# Substitutions in a minibinder against a GIY-YIG domain-containing protein

Target, a GIY-YIG domain-containing protein from Bacillaceae: MGLKTTRKNFTEWELKHLTRPLTFDEVWELGKEKYRWDTQDLIGIYEFHNLKTNRFYVGSSHHIFGRLKSHASSMKTGKHSYPEINEDFRKYGKDSFVFNILTYCSNSQLRKFEKSWLQTLSEKETLYNQTELNNWDTAKGRWIRKRW

Starting minibinder: QEVRLDFSDVEISPKALRRIVELAKEKGAKIVSVEPNEEDPRYLKVFLLDEDGEVKEYNVLEQ

This is the structural model for those sequences.
Amino acid sequence: MGLKTTRKNFTEWELKHLTRPLTFDEVWELGKEKYRWDTQDLIGIYEFHNLKTNRFYVGSSHHIFGRLKSHASSMKTGKHSYPEINEDFRKYGKDSFVFNILTYCSNSQLRKFEKSWLQTLSEKETLYNQTELNNWDTAKGRWIRKRW
Amino acid sequence: QEVRLDFSDVEISPKALRRIVELAKEKGAKIVSVEPNEEDPRYLKVFLLDEDGEVKEYNVLEQ
């Protein structure tokens, strides 16, 4: 028991949507904060992937549902920072994308889980954000985030 | 139908973290809690939420 600092009770609806992949429209609605997330959004690791191209994106957030909606919004406007995501959305539409939560964790564990998920998934899957794994700049000898 | 989300103060080695993620991927489940195994300190107790909405416990080597 002993180490708990916060408590989150899930409704039956939340459990249902947290146990299976979410559609674009579900991500949009869950991210609107009106759903009960305006003060208690979740911290953790998420993914989304395109069902036509089988490319995956892995990310982390202190506000998972807000972040997923931000991704959905950038796809809809064509302004996502990864061009291949914009291309796949244009070609195949919103229904070709599915979104999933991989891990709930504390703020201090966020980066560790993100790195571990990126490494693990990249061994068998193609990632939209593969360059996140190459975030060590050998010319500068430090970790840097690659961008598009 | 209560799922507690609390990872505070649990130290997870890089090797254990990889094992936990691989287990979750293999099971198609979400990682929802990790805590020390008080009965055997060589292990961590890992709680995974599966597609049926059930939380199941696994032991994973800490080192």

All structures here were modeled, so every effect on binding is a prediction rather than a measurement.

## Variant 1: F7L and K30R

Combining F7L and K30R left predicted affinity about the same. In a binder loop, Phe7 had rested against target Tyr104, Cys105 and Gln109; the smaller leucine kept only Cys105. In the first strand, Arg30 preserved lysine's hydrogen bonds to target Asn100 and the backbone of Leu18 and Ile101. The starting sequence remained the working design.

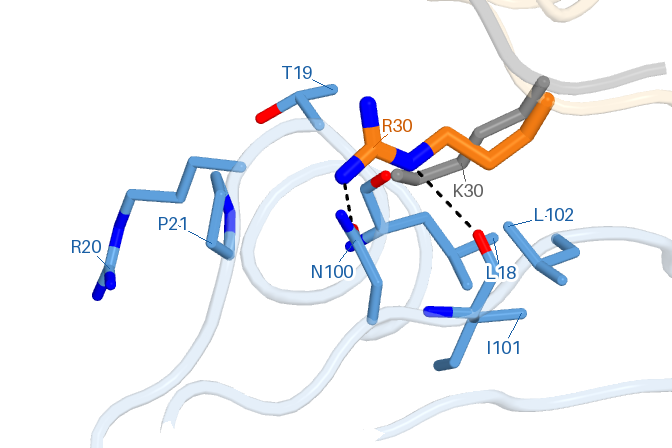
K30R beside target Leu18, Thr19, Asn100 and Ile101, with the old side chain gray, the new one orange and target residues blue. In every panel, a dashed line is a polar contact in that particular model; the text goes by what most predictions agree on, which may be fewer bonds.

## Variant 2: R4K

R4K made no appreciable difference to predicted affinity and was not kept. Binder Arg4 had sat near the similarly charged target Arg7, while lysine, also positive, found no stable partner.

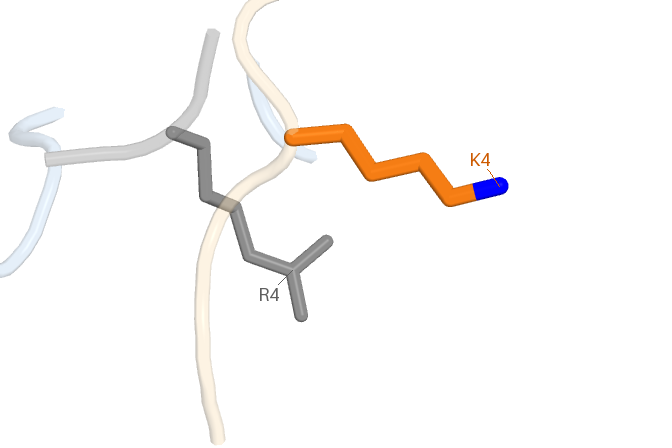
R4K, with the old binder overlaid on the new pose and no target residue near enough to draw.

## Variant 3: V21A and D50N

V21A with D50N brought a large predicted loss and was discarded. The binder's helical Val21 had nestled among target Phe113, Ser116, Trp117 and Thr120, whereas Asp50 only grazed target Thr19. The variant could not be placed reliably. Alanine probably underfilled that largely hydrophobic site, although the substitutions were not separated.

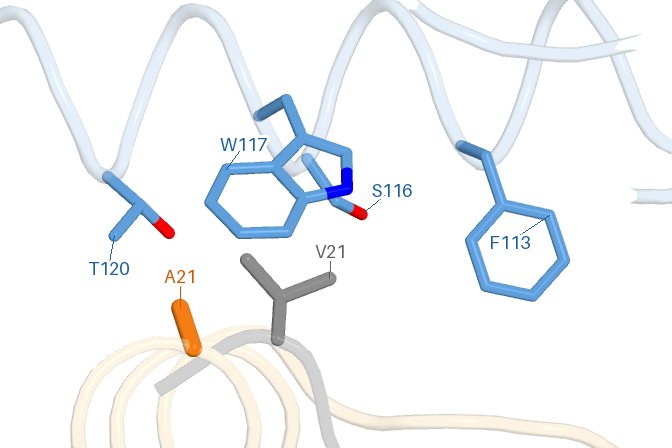
V21A with target Phe113, Ser116, Trp117 and Thr120.

## Variant 4: E2D

Predicted affinity held steady with E2D, which was not adopted. Binder Glu2 had leaned on target Asn9, and the shorter aspartate scarcely reached it, suggesting a dispensable contact.

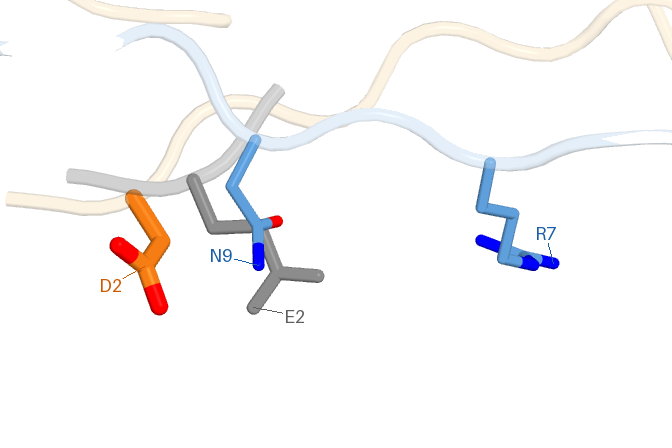
E2D near target Arg7 and Asn9.

## Variant 5: E22S and I31V

E22S and I31V together gave a predicted gain and became the working design. Neutral Ser22 removed a negative charge from the binder helix near target Glu123, plausibly easing repulsion. Val31 lost isoleucine's contact with target Trp117 but kept the packing on Thr103 and Phe113 and the backbone hydrogen bonds to Leu102 and Tyr104. Either substitution, or both, could have been responsible.

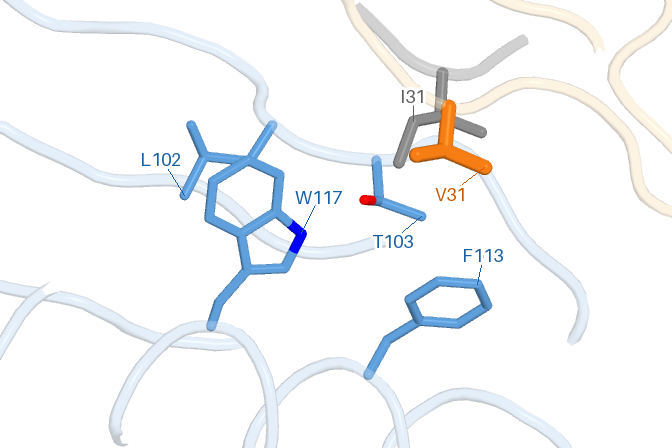
I31V with target Leu102, Thr103, Phe113 and Trp117.

## Variant 6: D9Y and G53L

With D9Y and G53L, predicted affinity decreased sharply, and the pair was dropped. Binder Asp9 had hydrogen-bonded to target Ser106 and Ser108; tyrosine merely brushed that region. In the third strand, Leu53 pressed against target Leu15 and Thr19, where glycine had hardly touched Thr19. The pose shifted, perhaps because of the added bulk at either site.

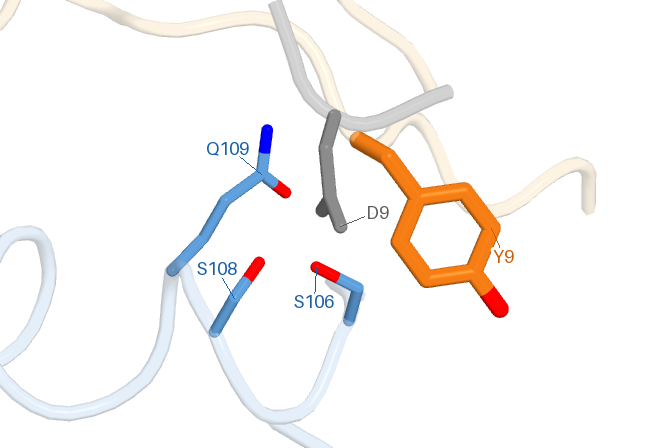
D9Y near target Ser106, Ser108 and Gln109.

## Variant 7: V3A and F47P

V3A plus F47P produced a predicted loss and was set aside. Binder Ala3 gave up valine's packing on target Arg7. Neither residue at binder position 47 made lasting target contact, yet the pose moved. Proline lacks a backbone NH and may have distorted the second strand, though its effect was not isolated.

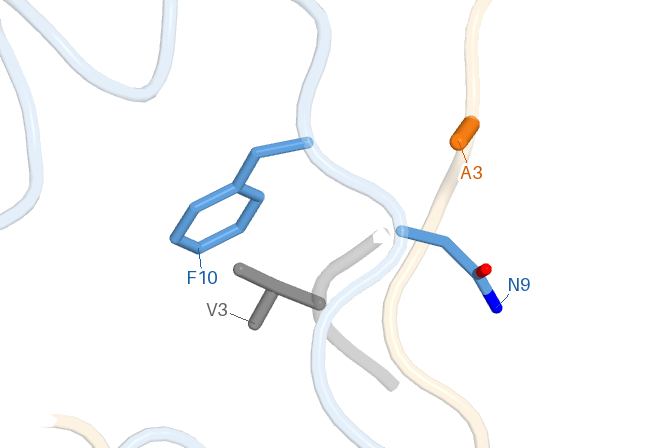
V3A near target Asn9 and Phe10, with the old binder overlaid on the new pose.

## Variant 8: K25Y

Predicted affinity increased with K25Y, which entered the working design. From the binder helix, lysine had lain against target Trp117 and Leu121. Tyrosine retained both, reached Lys124 and hydrogen-bonded to Glu125. Its ring likely suited the nonpolar surface, while its hydroxyl suited the polar edge.

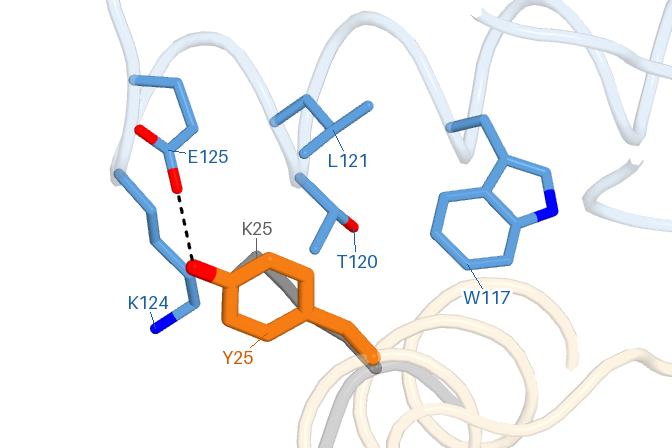
K25Y with target Trp117, Thr120, Leu121, Lys124 and Glu125.

## Variant 9: R4D and L17A

R4D and L17A left predicted affinity essentially level and were not retained. Binder position 4 still only skimmed the target. In the helix, Ala17 kept contact with target Lys112 but lost leucine's packing on Phe113 and backbone hydrogen bond to Ser116. New contacts from binder Ile12 and Arg18 may have compensated.

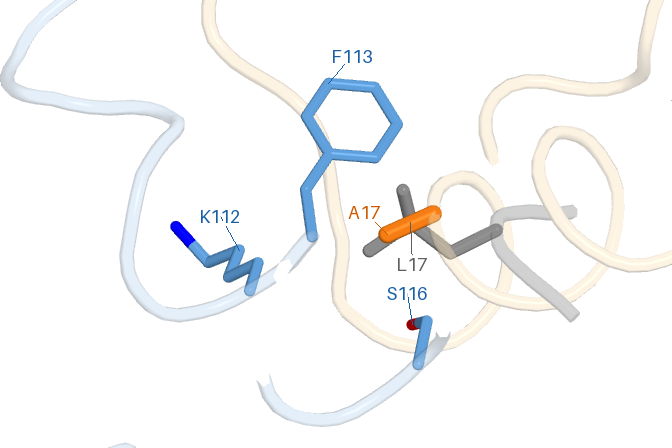
L17A beside target Lys112, Phe113 and Ser116.

## Variant 10: F7S and A24I

A large predicted loss followed F7S and A24I, so neither was kept. Binder Ser7 abandoned phenylalanine's contacts with target Tyr104, Cys105 and Ser106. Ile24 lay against target Trp117, as alanine had, but binder Lys30 and Val31 lost their hydrogen bonds to the backbone of target Ile101 and Leu102, respectively. The bulkier isoleucine may have pried the strands apart, though F7S could also have contributed.

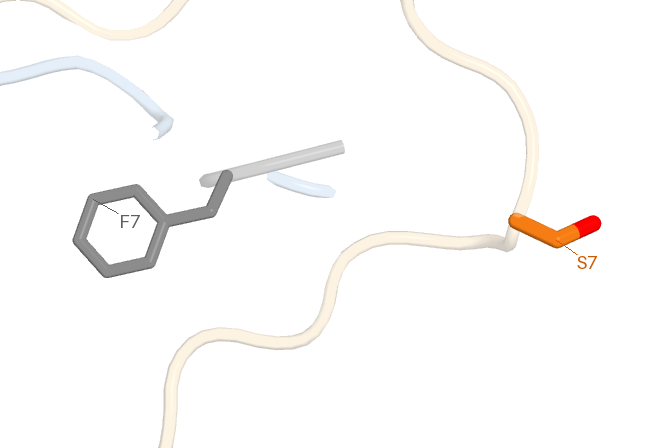
F7S, with the old binder overlaid on the new pose and no target residue near enough to draw.

## Variant 11: E51R

E51R was neutral for predicted affinity, and the working design stood. Both side chains in this binder loop only grazed target Thr19, which probably explains why reversing the charge mattered so little.

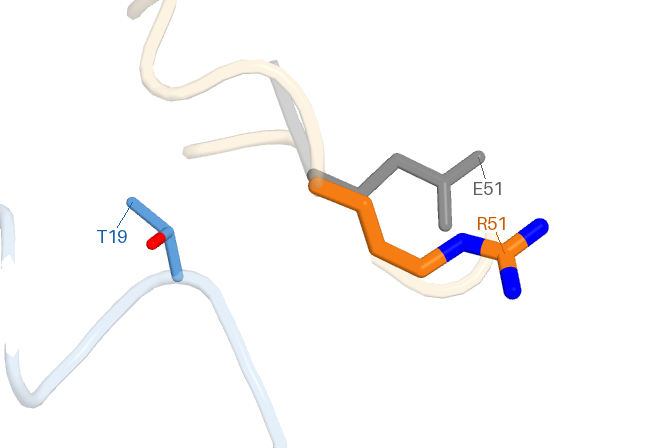
E51R near target Thr19.

## Variant 12: V31P

V31P decreased predicted affinity steeply and was rejected. Binder Val31 had paired its backbone with target Leu102 and Tyr104. With proline, those hydrogen bonds vanished, packing on target Thr103 and Phe113 faded, and the pose shifted. Proline's inability to donate a backbone hydrogen bond likely broke the strand pairing.

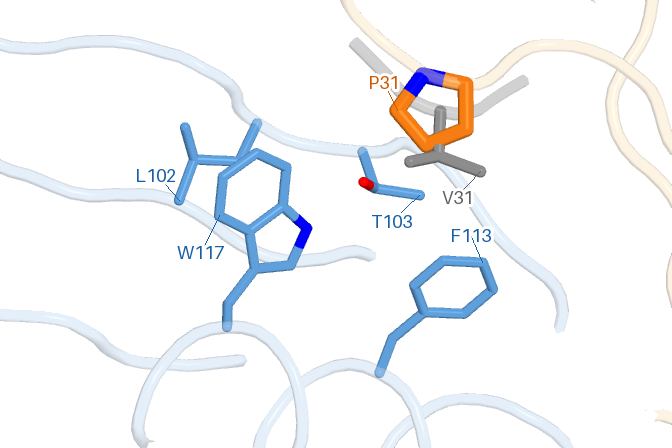
V31P with target Leu102, Thr103, Phe113 and Trp117.

## Variant 13: R18L

R18L caused a large predicted loss and was not carried forward. From the binder helix, Arg18 had lain along target Ser116 and Gln119, hydrogen-bonded to Thr120 and formed a salt bridge with Glu123. Leucine can supply neither polar interaction, a likely reason that no dependable pose emerged.

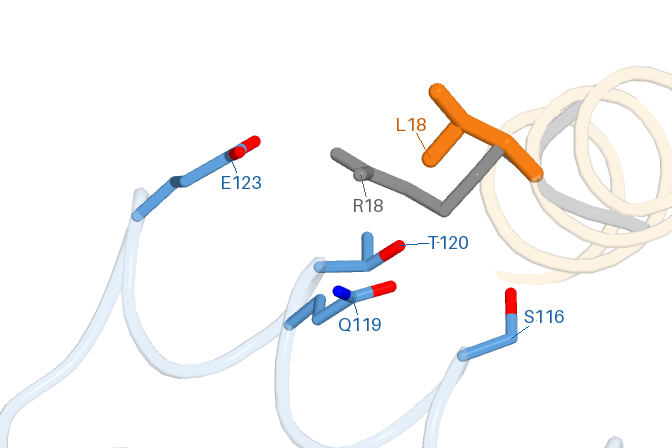
R18L near target Ser116, Gln119, Thr120 and Glu123, with the variant overlaid on the earlier design's pose.

## Variant 14: P14D and K30R

Pairing P14D with K30R barely altered predicted affinity, and the working design stayed. Binder Pro14 had no stable target contact, and aspartate only brushed target Lys115. Arg30 again maintained lysine's hydrogen bonds, suggesting that either long, basic side chain could serve.

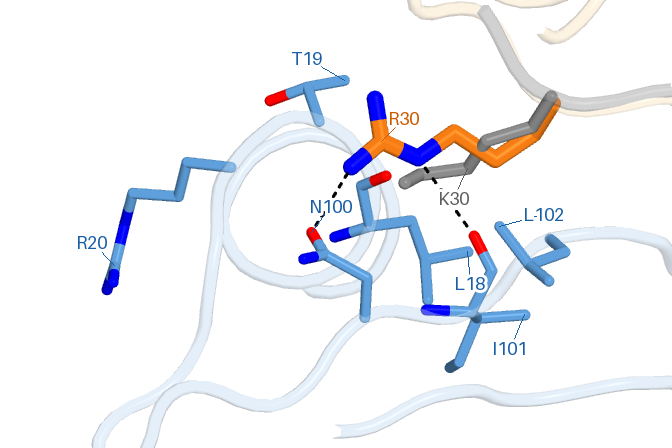
K30R with target Leu18, Thr19, Asn100, Ile101 and Leu102.

## Variant 15: Y25K and K30R

Y25K with K30R resulted in a predicted loss and was discarded. Restoring binder Lys25 forfeited the contacts with target Lys124 and Glu125, while Arg30 kept the hydrogen bonds at its site. Since K30R had appeared in neutral variants and K25Y alone had given a predicted gain, removing tyrosine was the likelier cause.

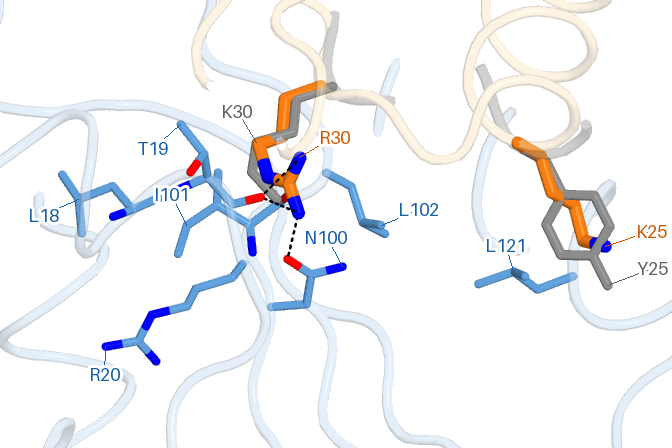
K30R and Y25K with target Leu18, Thr19, Asn100, Ile101 and Leu121.

## Variant 16: F7N

Predicted affinity was little changed by F7N, which was not adopted. Binder Asn7 only lightly touched target Tyr104, Cys105 and Ser106, where phenylalanine had packed. The pose shifted, and binder Tyr25 gained contact with target Thr120. The ring thus seemed dispensable, pointing toward A24I in variant 10, although serine was never tested alone.

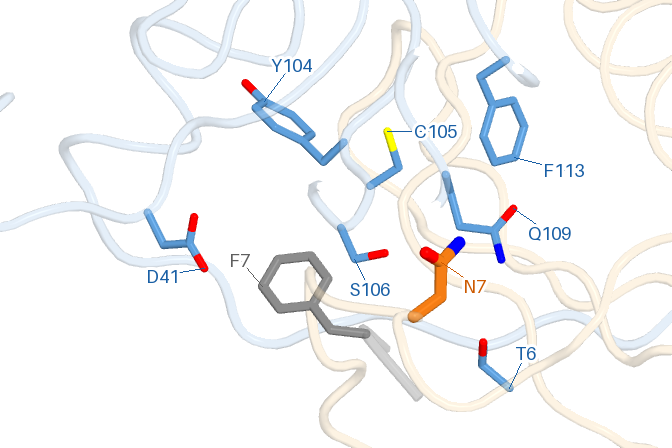
F7N near target Tyr104, Cys105, Ser106, Gln109 and Phe113.

## The final design

The best design was variant 8, carrying E22S, K25Y and I31V. It showed a large predicted gain over the start, with a confidently modeled interface.

Final sequence: QEVRLDFSDVEISPKALRRIVSLAYEKGAKVVSVEPNEEDPRYLKVFLLDEDGEVKEYNVLEQ

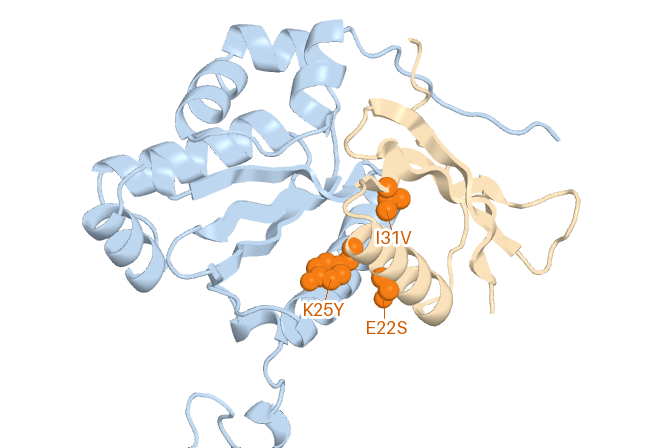
The final complex, with the target pale blue, the binder pale orange and side chains differing from the start as orange spheres.

## What this target wants from a binder

The predictions favored a binder that engaged both the target's strand at Asn100 to Tyr104 and its helical face around Phe113 and Trp117.

In the binder's first strand, position 31 called for a hydrophobic residue able to pair backbones, such as valine or isoleucine, and not proline. Position 30 accepted lysine or arginine.

In the binder's helix, the predictions favored Arg18 opposite target Glu123 and Tyr25 across target Trp117 and Leu121, reaching Glu125. Paired substitutions suggested, less firmly, valine at 21, a neutral residue at 22 and a small one at 24.

Binder positions 2, 4, 7, 14, 17 and 51 tolerated at least some change. The predictions argued against replacing Arg18 with leucine and, more tentatively, against shrinking Val21, placing proline at 47 or adding bulk at 9 and 53 together.